Q: The target is a DUF1330 domain-containing protein from Pseudomonadota, and the binder is a nanobody.

Target sequence: MLKNKAAYLLFSFSQSENMKGFGTYARIADVILKKFGGELIIAGANASSISTFEGCWPAETGLSMIQFPSRQHLEDFWNCTEYQEIIEMRTNILKPNFTIGFSNK

Starting design: EVQLVESGGGLVQPGRSLTLSCAASGFTFRYGLSGWYRQAPGKQRELVALIHRDIILYADSVKGRFTISRDNAKNSIYLQMNSLRPEDTALYYCAKYDRVVSGGISRKPWYWGQGTQVTVSS

The predicted pose of the binder on its target:
């Protein structure tokens, strides 16, 4: 039995002290990502929930992950004008360390 | 220049309705995030309703009573307020989020009207 390969948007961020406006962004972004079949599966893991076994994980750095039905769905979400119009509401608060997409093969 | 002009406020009794309007010049409501905020005396400005393309959000306190809409031909947004309560008394502001307005770089992407007063009292 073959299944479509899921894709994952993984992003790491440092959090500003002022979180004003993040709730508004998050509610709008959630509606947008769901139009592309996205689901937030890791919501802001932080130092208390991140173990570093090898390498270095930067202090005060969080991690979130969104699952999509395919790489195409993930890329369509990221590139859509509807999301890009509000992206700075997030990046001014959760300052990006990295944002990457990946899937199995 | 960018300008937002609200209208439609007034004094009404509890349970009545009002419609607020906001007309824009210098940018369009067709794209980007816009909506309504309010500020009661002694309180911080709070979200009432937002519209972003086909996405509409309401504050929990107004869900089911207020309806935001947009008319792109008139470059205006509206707030229909039904079943008004004394706690809805506030100065209501039209707001627009715009990263870049007129080819310049905006350091404060939120734009605000001067507000229209809504008073709900017996």
């Amino acid at each position: 039995m073959l299944k479509n390969k899921a894709a994952y948007l993984l992003f790491s961020f440092s959090q500003s002290e002022n979180m004003k406006g993040f709730g508004t962004y998050a509610r709008i972004a959630d509606v947008i990502l769901k139009k592309f079949g996205g689901e937030l599966i890791i919501a802001g893991a932080n130092a208390s929930s991140i173990s570093t076994f090898e390498g270095c994980w930067p202090a005060e750095t969080g991690l979130s992950m969104i699952q999509f039905p395919s790489r195409q769905h993930l890329e369509d979400f990221w590139n859509c004008t509807e999301y890009q119009e509000i992206i700075e509401m997030r990046t001014n608060i959760l300052k990006p360390n990295f944002t990457i997409g990946f899937s199995n093969k | 220049e960018v300008q937002l002009v609200e209208s439609g406020g007034g004094l009404v009794q509890p349970g009545r309705s009002l419609t607020l309007s906001c007309a824009a010049s210098g940018f369009t409501f067709r794209y980007g995030l816009s909506g309504w905020y309010r500020q009661a005396p002694g309180k911080q400005r709070e979200l009432v309703a937002l519209i972003h393309r086909d996405i509409i959000l309401y504050a929990d306190s107004v869900k089911g009573r207020f309806t935001i809409s947009r008319d792109n031909a008139k470059n205006s947004i509206y707030l229909q307020m039904n079943s008004l309560r004394p706690e809805d008394t506030a100065l209501y502001y039209c707001a627009k989020y715009d990263r870049v307005v007129s080819g310049g770089i905006s350091r404060k992407p939120w734009y605000w009207g001067q507000g229209t007063q809504v008073t709900v009292s017996s």

How does this design sit?

A: It lies against target helices. With each chain numbered sequentially, binder L33, I55, L57 and Y97 cover a hydrophobic patch formed by target I28, V31, I32 and M89. Binder R53 and D54 form salt bridges with target E85 and K35, respectively. All structures and binding effects here are computed predictions, not laboratory measurements.

Q: What does L33P+Y97W do to the binder?

A: L33 in CDR1 touches target I28 and M89, and Y97 in CDR3 also meets M89. The modelled interface improves, making this variant the parent, the base for further mutations. P33 contacts target I28 and I86, and W97 contacts E88 and M89. Binder Y37, L50 and W110 newly reach target T24, I28 and M89, respectively, suggesting a closer overall fit.

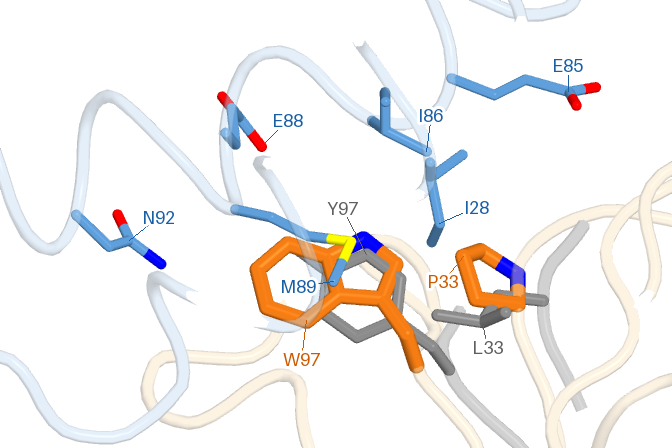
L33P+Y97W near target I28, I86, E88 and M89, with old side chains gray, new ones orange and target residues blue. Each close-up shows one of several predicted models, with close polar atoms joined by dashes; a bond that most other predictions lack is treated as absent in the text.

Q: What about H52Y+L57I in CDR2?

A: H52 rests against target I28, E85 and I86 and hydrogen-bonds to the E82 backbone, while L57 touches target R27 and I28. The score is essentially level, so the parent stays. Y52 keeps the backbone bond and adds one to target E85, while I57 keeps leucine's partners.

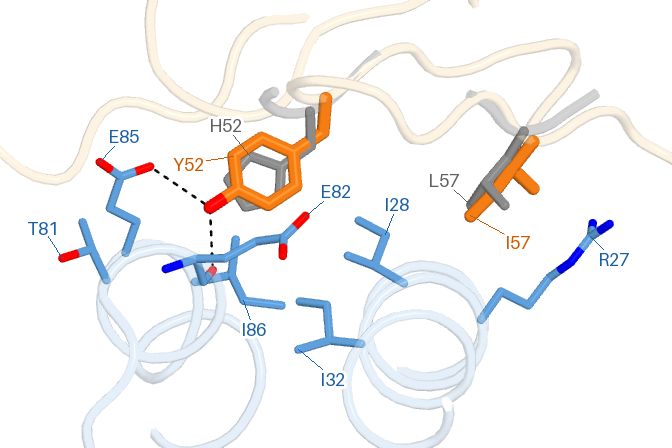
H52Y+L57I beside target R27, I28, E82 and E85.

Q: And H52K+D54E?

A: Besides replacing that histidine, this changes D54, which pairs with target K35 near the like-charged E82. The variant is far inferior by the score. It has no reliable placement, so contacts cannot apportion the blame.

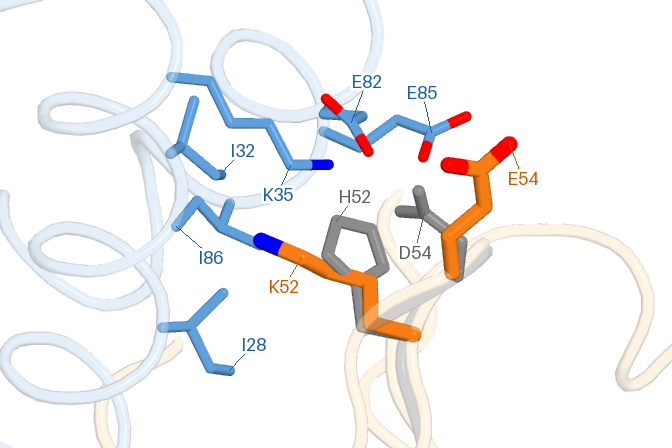
H52K+D54E overlaid on the parent's pose, near target K35, E82 and E85.

Q: How does H52Y+I55L fare?

A: H52 bonds to the target E82 backbone, and I55 nestles against target V31 and I32. The modelled interaction gets weaker. Y52 makes the same contacts as before, but L55 trades target I32 for I28, and binder R45 approaches the like-charged target K20. Since tyrosine is tolerated alongside L57I, suspicion falls on I55L, though it is not isolated.

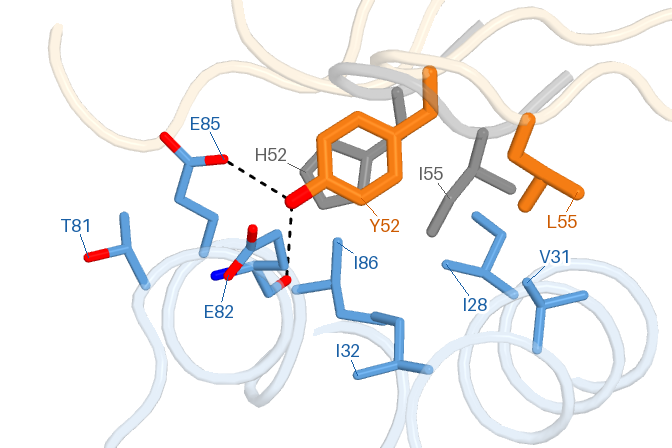
H52Y+I55L with target I28, V31, I32 and E82.

Q: What happens with L50Y?

A: L50, in CDR2, leans on target I28. This mutation is expected to reduce affinity sharply. No dependable pose emerges; perhaps the larger, more polar ring cannot reproduce leucine's fit.

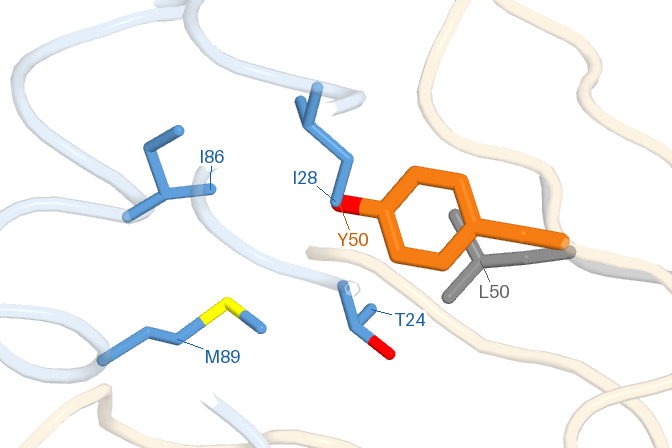
L50Y overlaid on the parent's pose, near target T24 and I28.

Q: And H52K alone?

A: The histidine sits among target I28, E85 and I86. With lysine the modelled interface deteriorates severely, and placement becomes uncertain. Despite the nearby glutamates, a flexible, positively charged chain seems a poor substitute for a ring against the isoleucines.

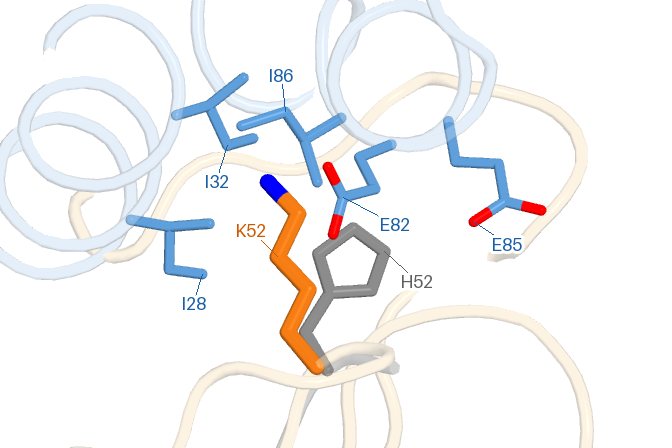
H52K superimposed on the parent's pose, among target I28, E82, E85 and I86.

Q: What comes of I55N+R99K?

A: I55 covers target V31 and I32, while R99 in CDR3 forms a salt bridge with target E88. By the score, the pair is much inferior, and its docking is unresolved. A polar amide on a hydrophobic patch is a plausible cost, although the shorter lysine may contribute.

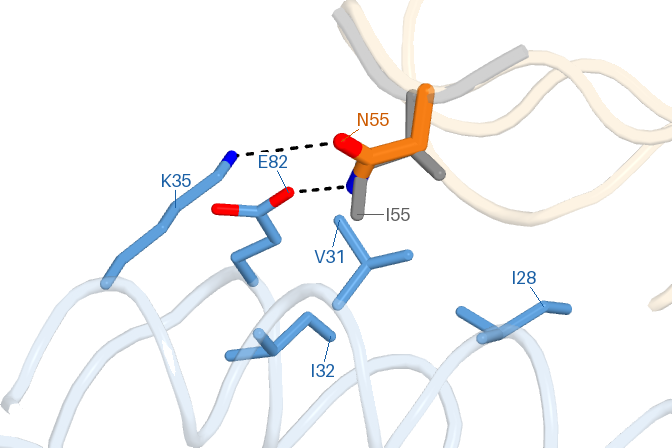
I55N beside target V31 and I32.

Q: How about Y31F+L50F?

A: Binder Y31 in CDR1 only grazes target E85, and L50 meets target I28. The modelled interaction gets much weaker, with no trustworthy pose. The parallel with L50Y suggests that a ring fits badly at 50, but Y31F cannot be cleared.

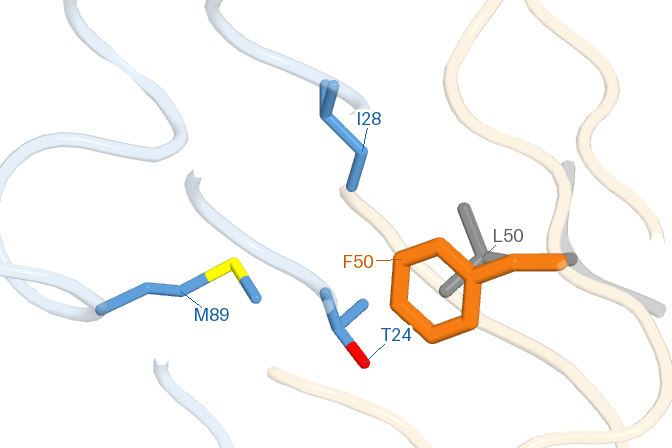
L50F near target T24, I28 and M89.

Q: What does R53K+L57F do?

A: R53 lies against target E82 and pairs with E85, while L57 contacts target R27 and I28. Together the mutations are expected to reduce affinity greatly. Without a settled pose, altered reach at 53 and added bulk at 57 both remain possible causes.

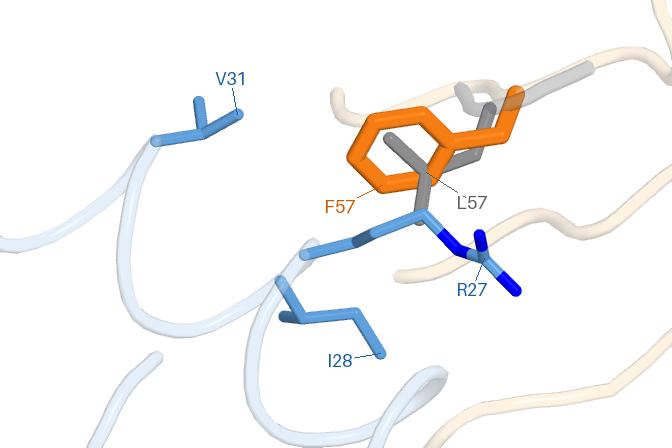
L57F beside target R27, I28 and V31.

Q: And Y31H+H52R?

A: Y31 skims target E85, which H52 also contacts along with I28 and I86. The modelled interface deteriorates badly. The binder cannot be placed with confidence, and as with lysine, a long cationic chain at 52 may be responsible.

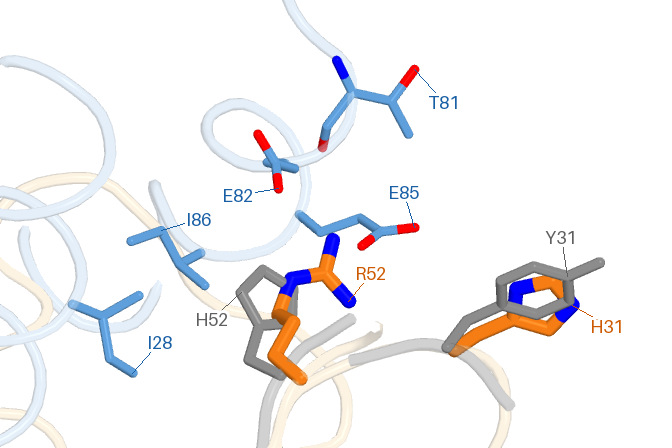
Y31H+H52R laid over the parent's pose, near target I28, E82, E85 and I86.

Q: What about Y31K+W97F?

A: Y31 has just that marginal contact with target E85, while W97 rests on target E88 and M89. This combination is expected to enhance affinity and becomes the parent. K31 stays peripheral, F97 keeps both partners, and binder P33 gains target M89. The smaller ring may let the loops settle closer, though neither mutation can be credited alone.

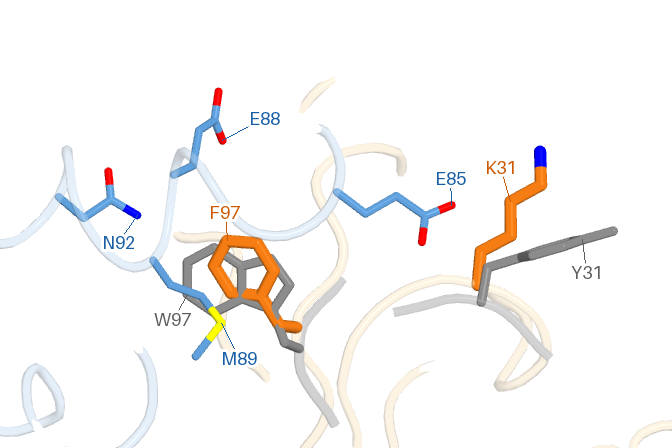
Y31K+W97F with target E85, E88, M89 and N92.

Q: How does G32A+L57N compare?

A: Binder G32 brushes target E85, and L57 covers target R27 and I28. The variant proves far inferior by the score and lacks a convincing pose. Asparagine may sacrifice nonpolar packing, and alanine may crowd or reshape CDR1.

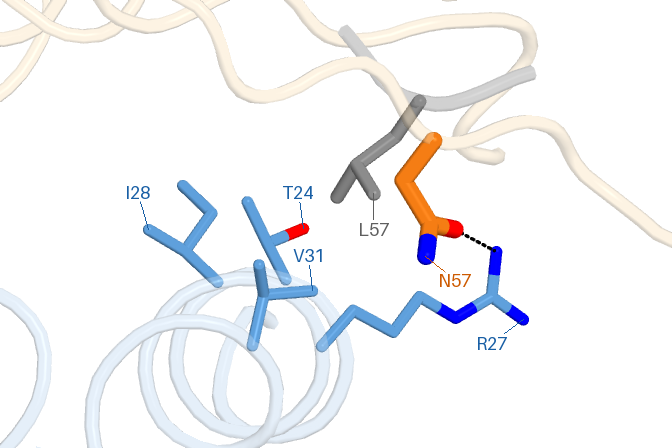
L57N near target R27 and I28.

Q: What does L50T change?

A: It removes the leucine lying against target I28, and the modelled interaction gets far weaker. The geometry is uncertain, but threonine is plausibly too short and polar to fill the space.

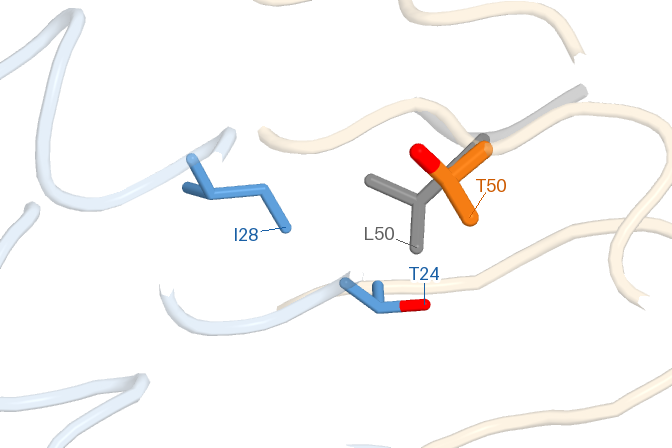
L50T beside target T24 and I28.

Q: And L50D?

A: The same contact with target I28 is at stake. Aspartate is expected to reduce affinity steeply. No clear pose results, possibly because burying a charge against isoleucine is costly.

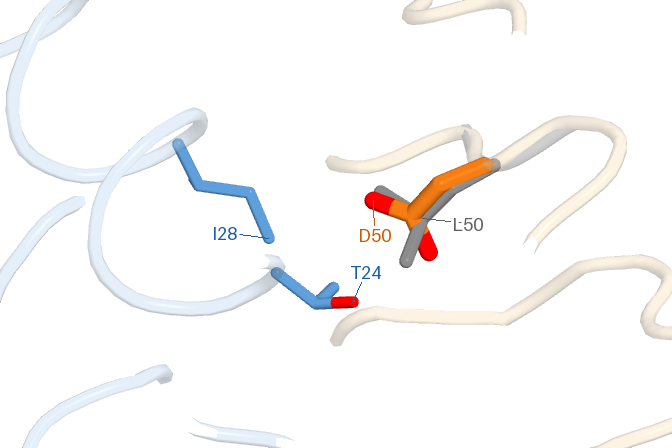
L50D overlaid on the parent's pose, beside target T24 and I28.

Q: What happens with G32A+F97Y?

A: Binder G32 lightly touches target E85, and F97 lies on target E88 and M89. The modelled interface deteriorates greatly. A32 holds no consistent contact, while Y97 hydrogen-bonds to target N92 and the backbones of E88 and M89. Those bonds do not explain the loss. Both variants containing G32A fare poorly, hinting that glycine matters.

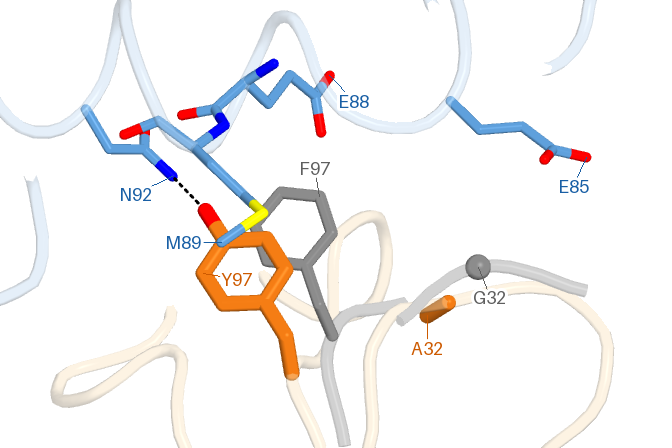
G32A+F97Y with target E85, E88, M89 and N92.

Q: How does R53H fare?

A: R53 contacts target E82 and makes a salt bridge with E85. With histidine the modelled interaction gets stronger, and this variant becomes the parent. H53 lies against both glutamates and hydrogen-bonds to E85. Binder H52 gains packing against target E82, while L57 loses target I28. A compact ring's fit apparently outweighs the salt bridge.

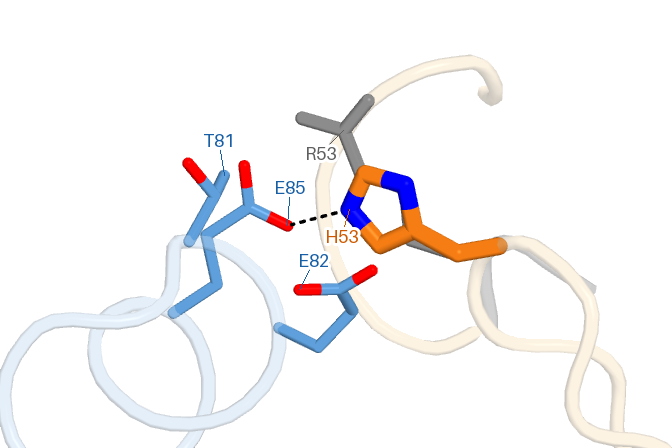
R53H beside target T81, E82 and E85.

Q: And L57Y?

A: L57 now touches only target R27. By the score, tyrosine is far inferior. It keeps that contact and hydrogen-bonds to R27, and binder Y37 and L50 gain contacts with target T24. However, binder Y58 loses its backbone bond to R27, suggesting that the ring disturbs a more valuable interaction.

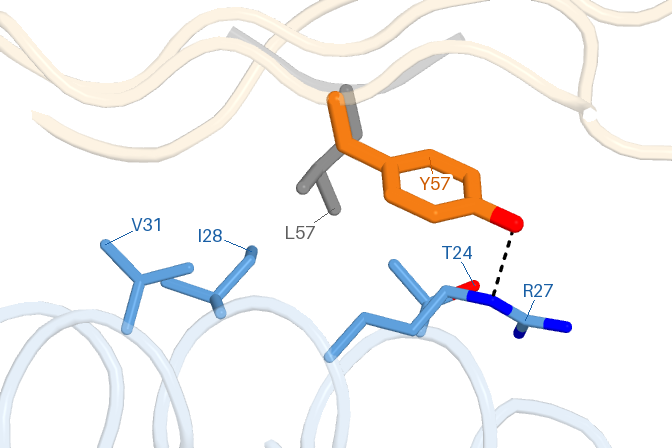
L57Y near target T24, R27, I28 and V31.

Q: Which design comes out best overall?

A: The one carrying Y31K+L33P+R53H+Y97F relative to the start. It is far superior to the starting design by the score, with moderate confidence in its predicted interface.

Final design: EVQLVESGGGLVQPGRSLTLSCAASGFTFRKGPSGWYRQAPGKQRELVALIHHDIILYADSVKGRFTISRDNAKNSIYLQMNSLRPEDTALYYCAKFDRVVSGGISRKPWYWGQGTQVTVSS

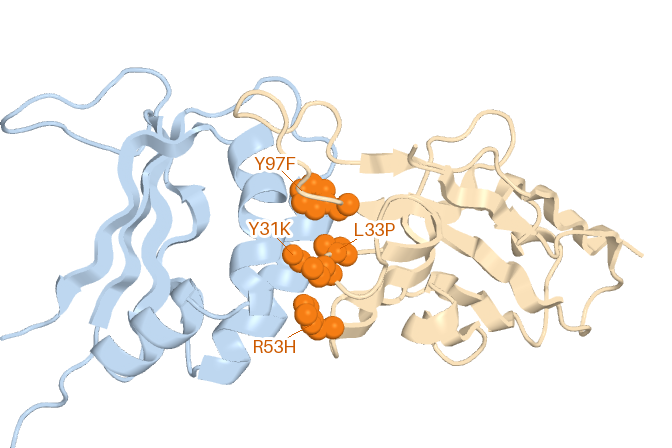
The whole final complex, with the target pale blue, the binder pale orange and side chains differing from the start as orange spheres.

Q: What does this target want from a binder?

A: The predictions favor closely fitted nonpolar side chains on its hydrophobic patch: binder P33 on target I28 and I86, L50 on I28, I55 on V31 and I32, and F97 and W110 on M89. Near target E82 and E85 they favor rings, with histidine at binder 52 and 53 and tyrosine apparently tolerated at 52.

Around these, the best model keeps salt bridges from binder D54 to target K35 and from R99 to E88, plus backbone bonds from binder G32 to target E85 and from Y58 to R27. The predictions disfavor aromatic or small polar replacements at binder 50, long cationic chains at 52 and tyrosine at 57. Paired mutations also caution, less firmly, against phenylalanine or asparagine at 57 and against changing binder G32 or I55.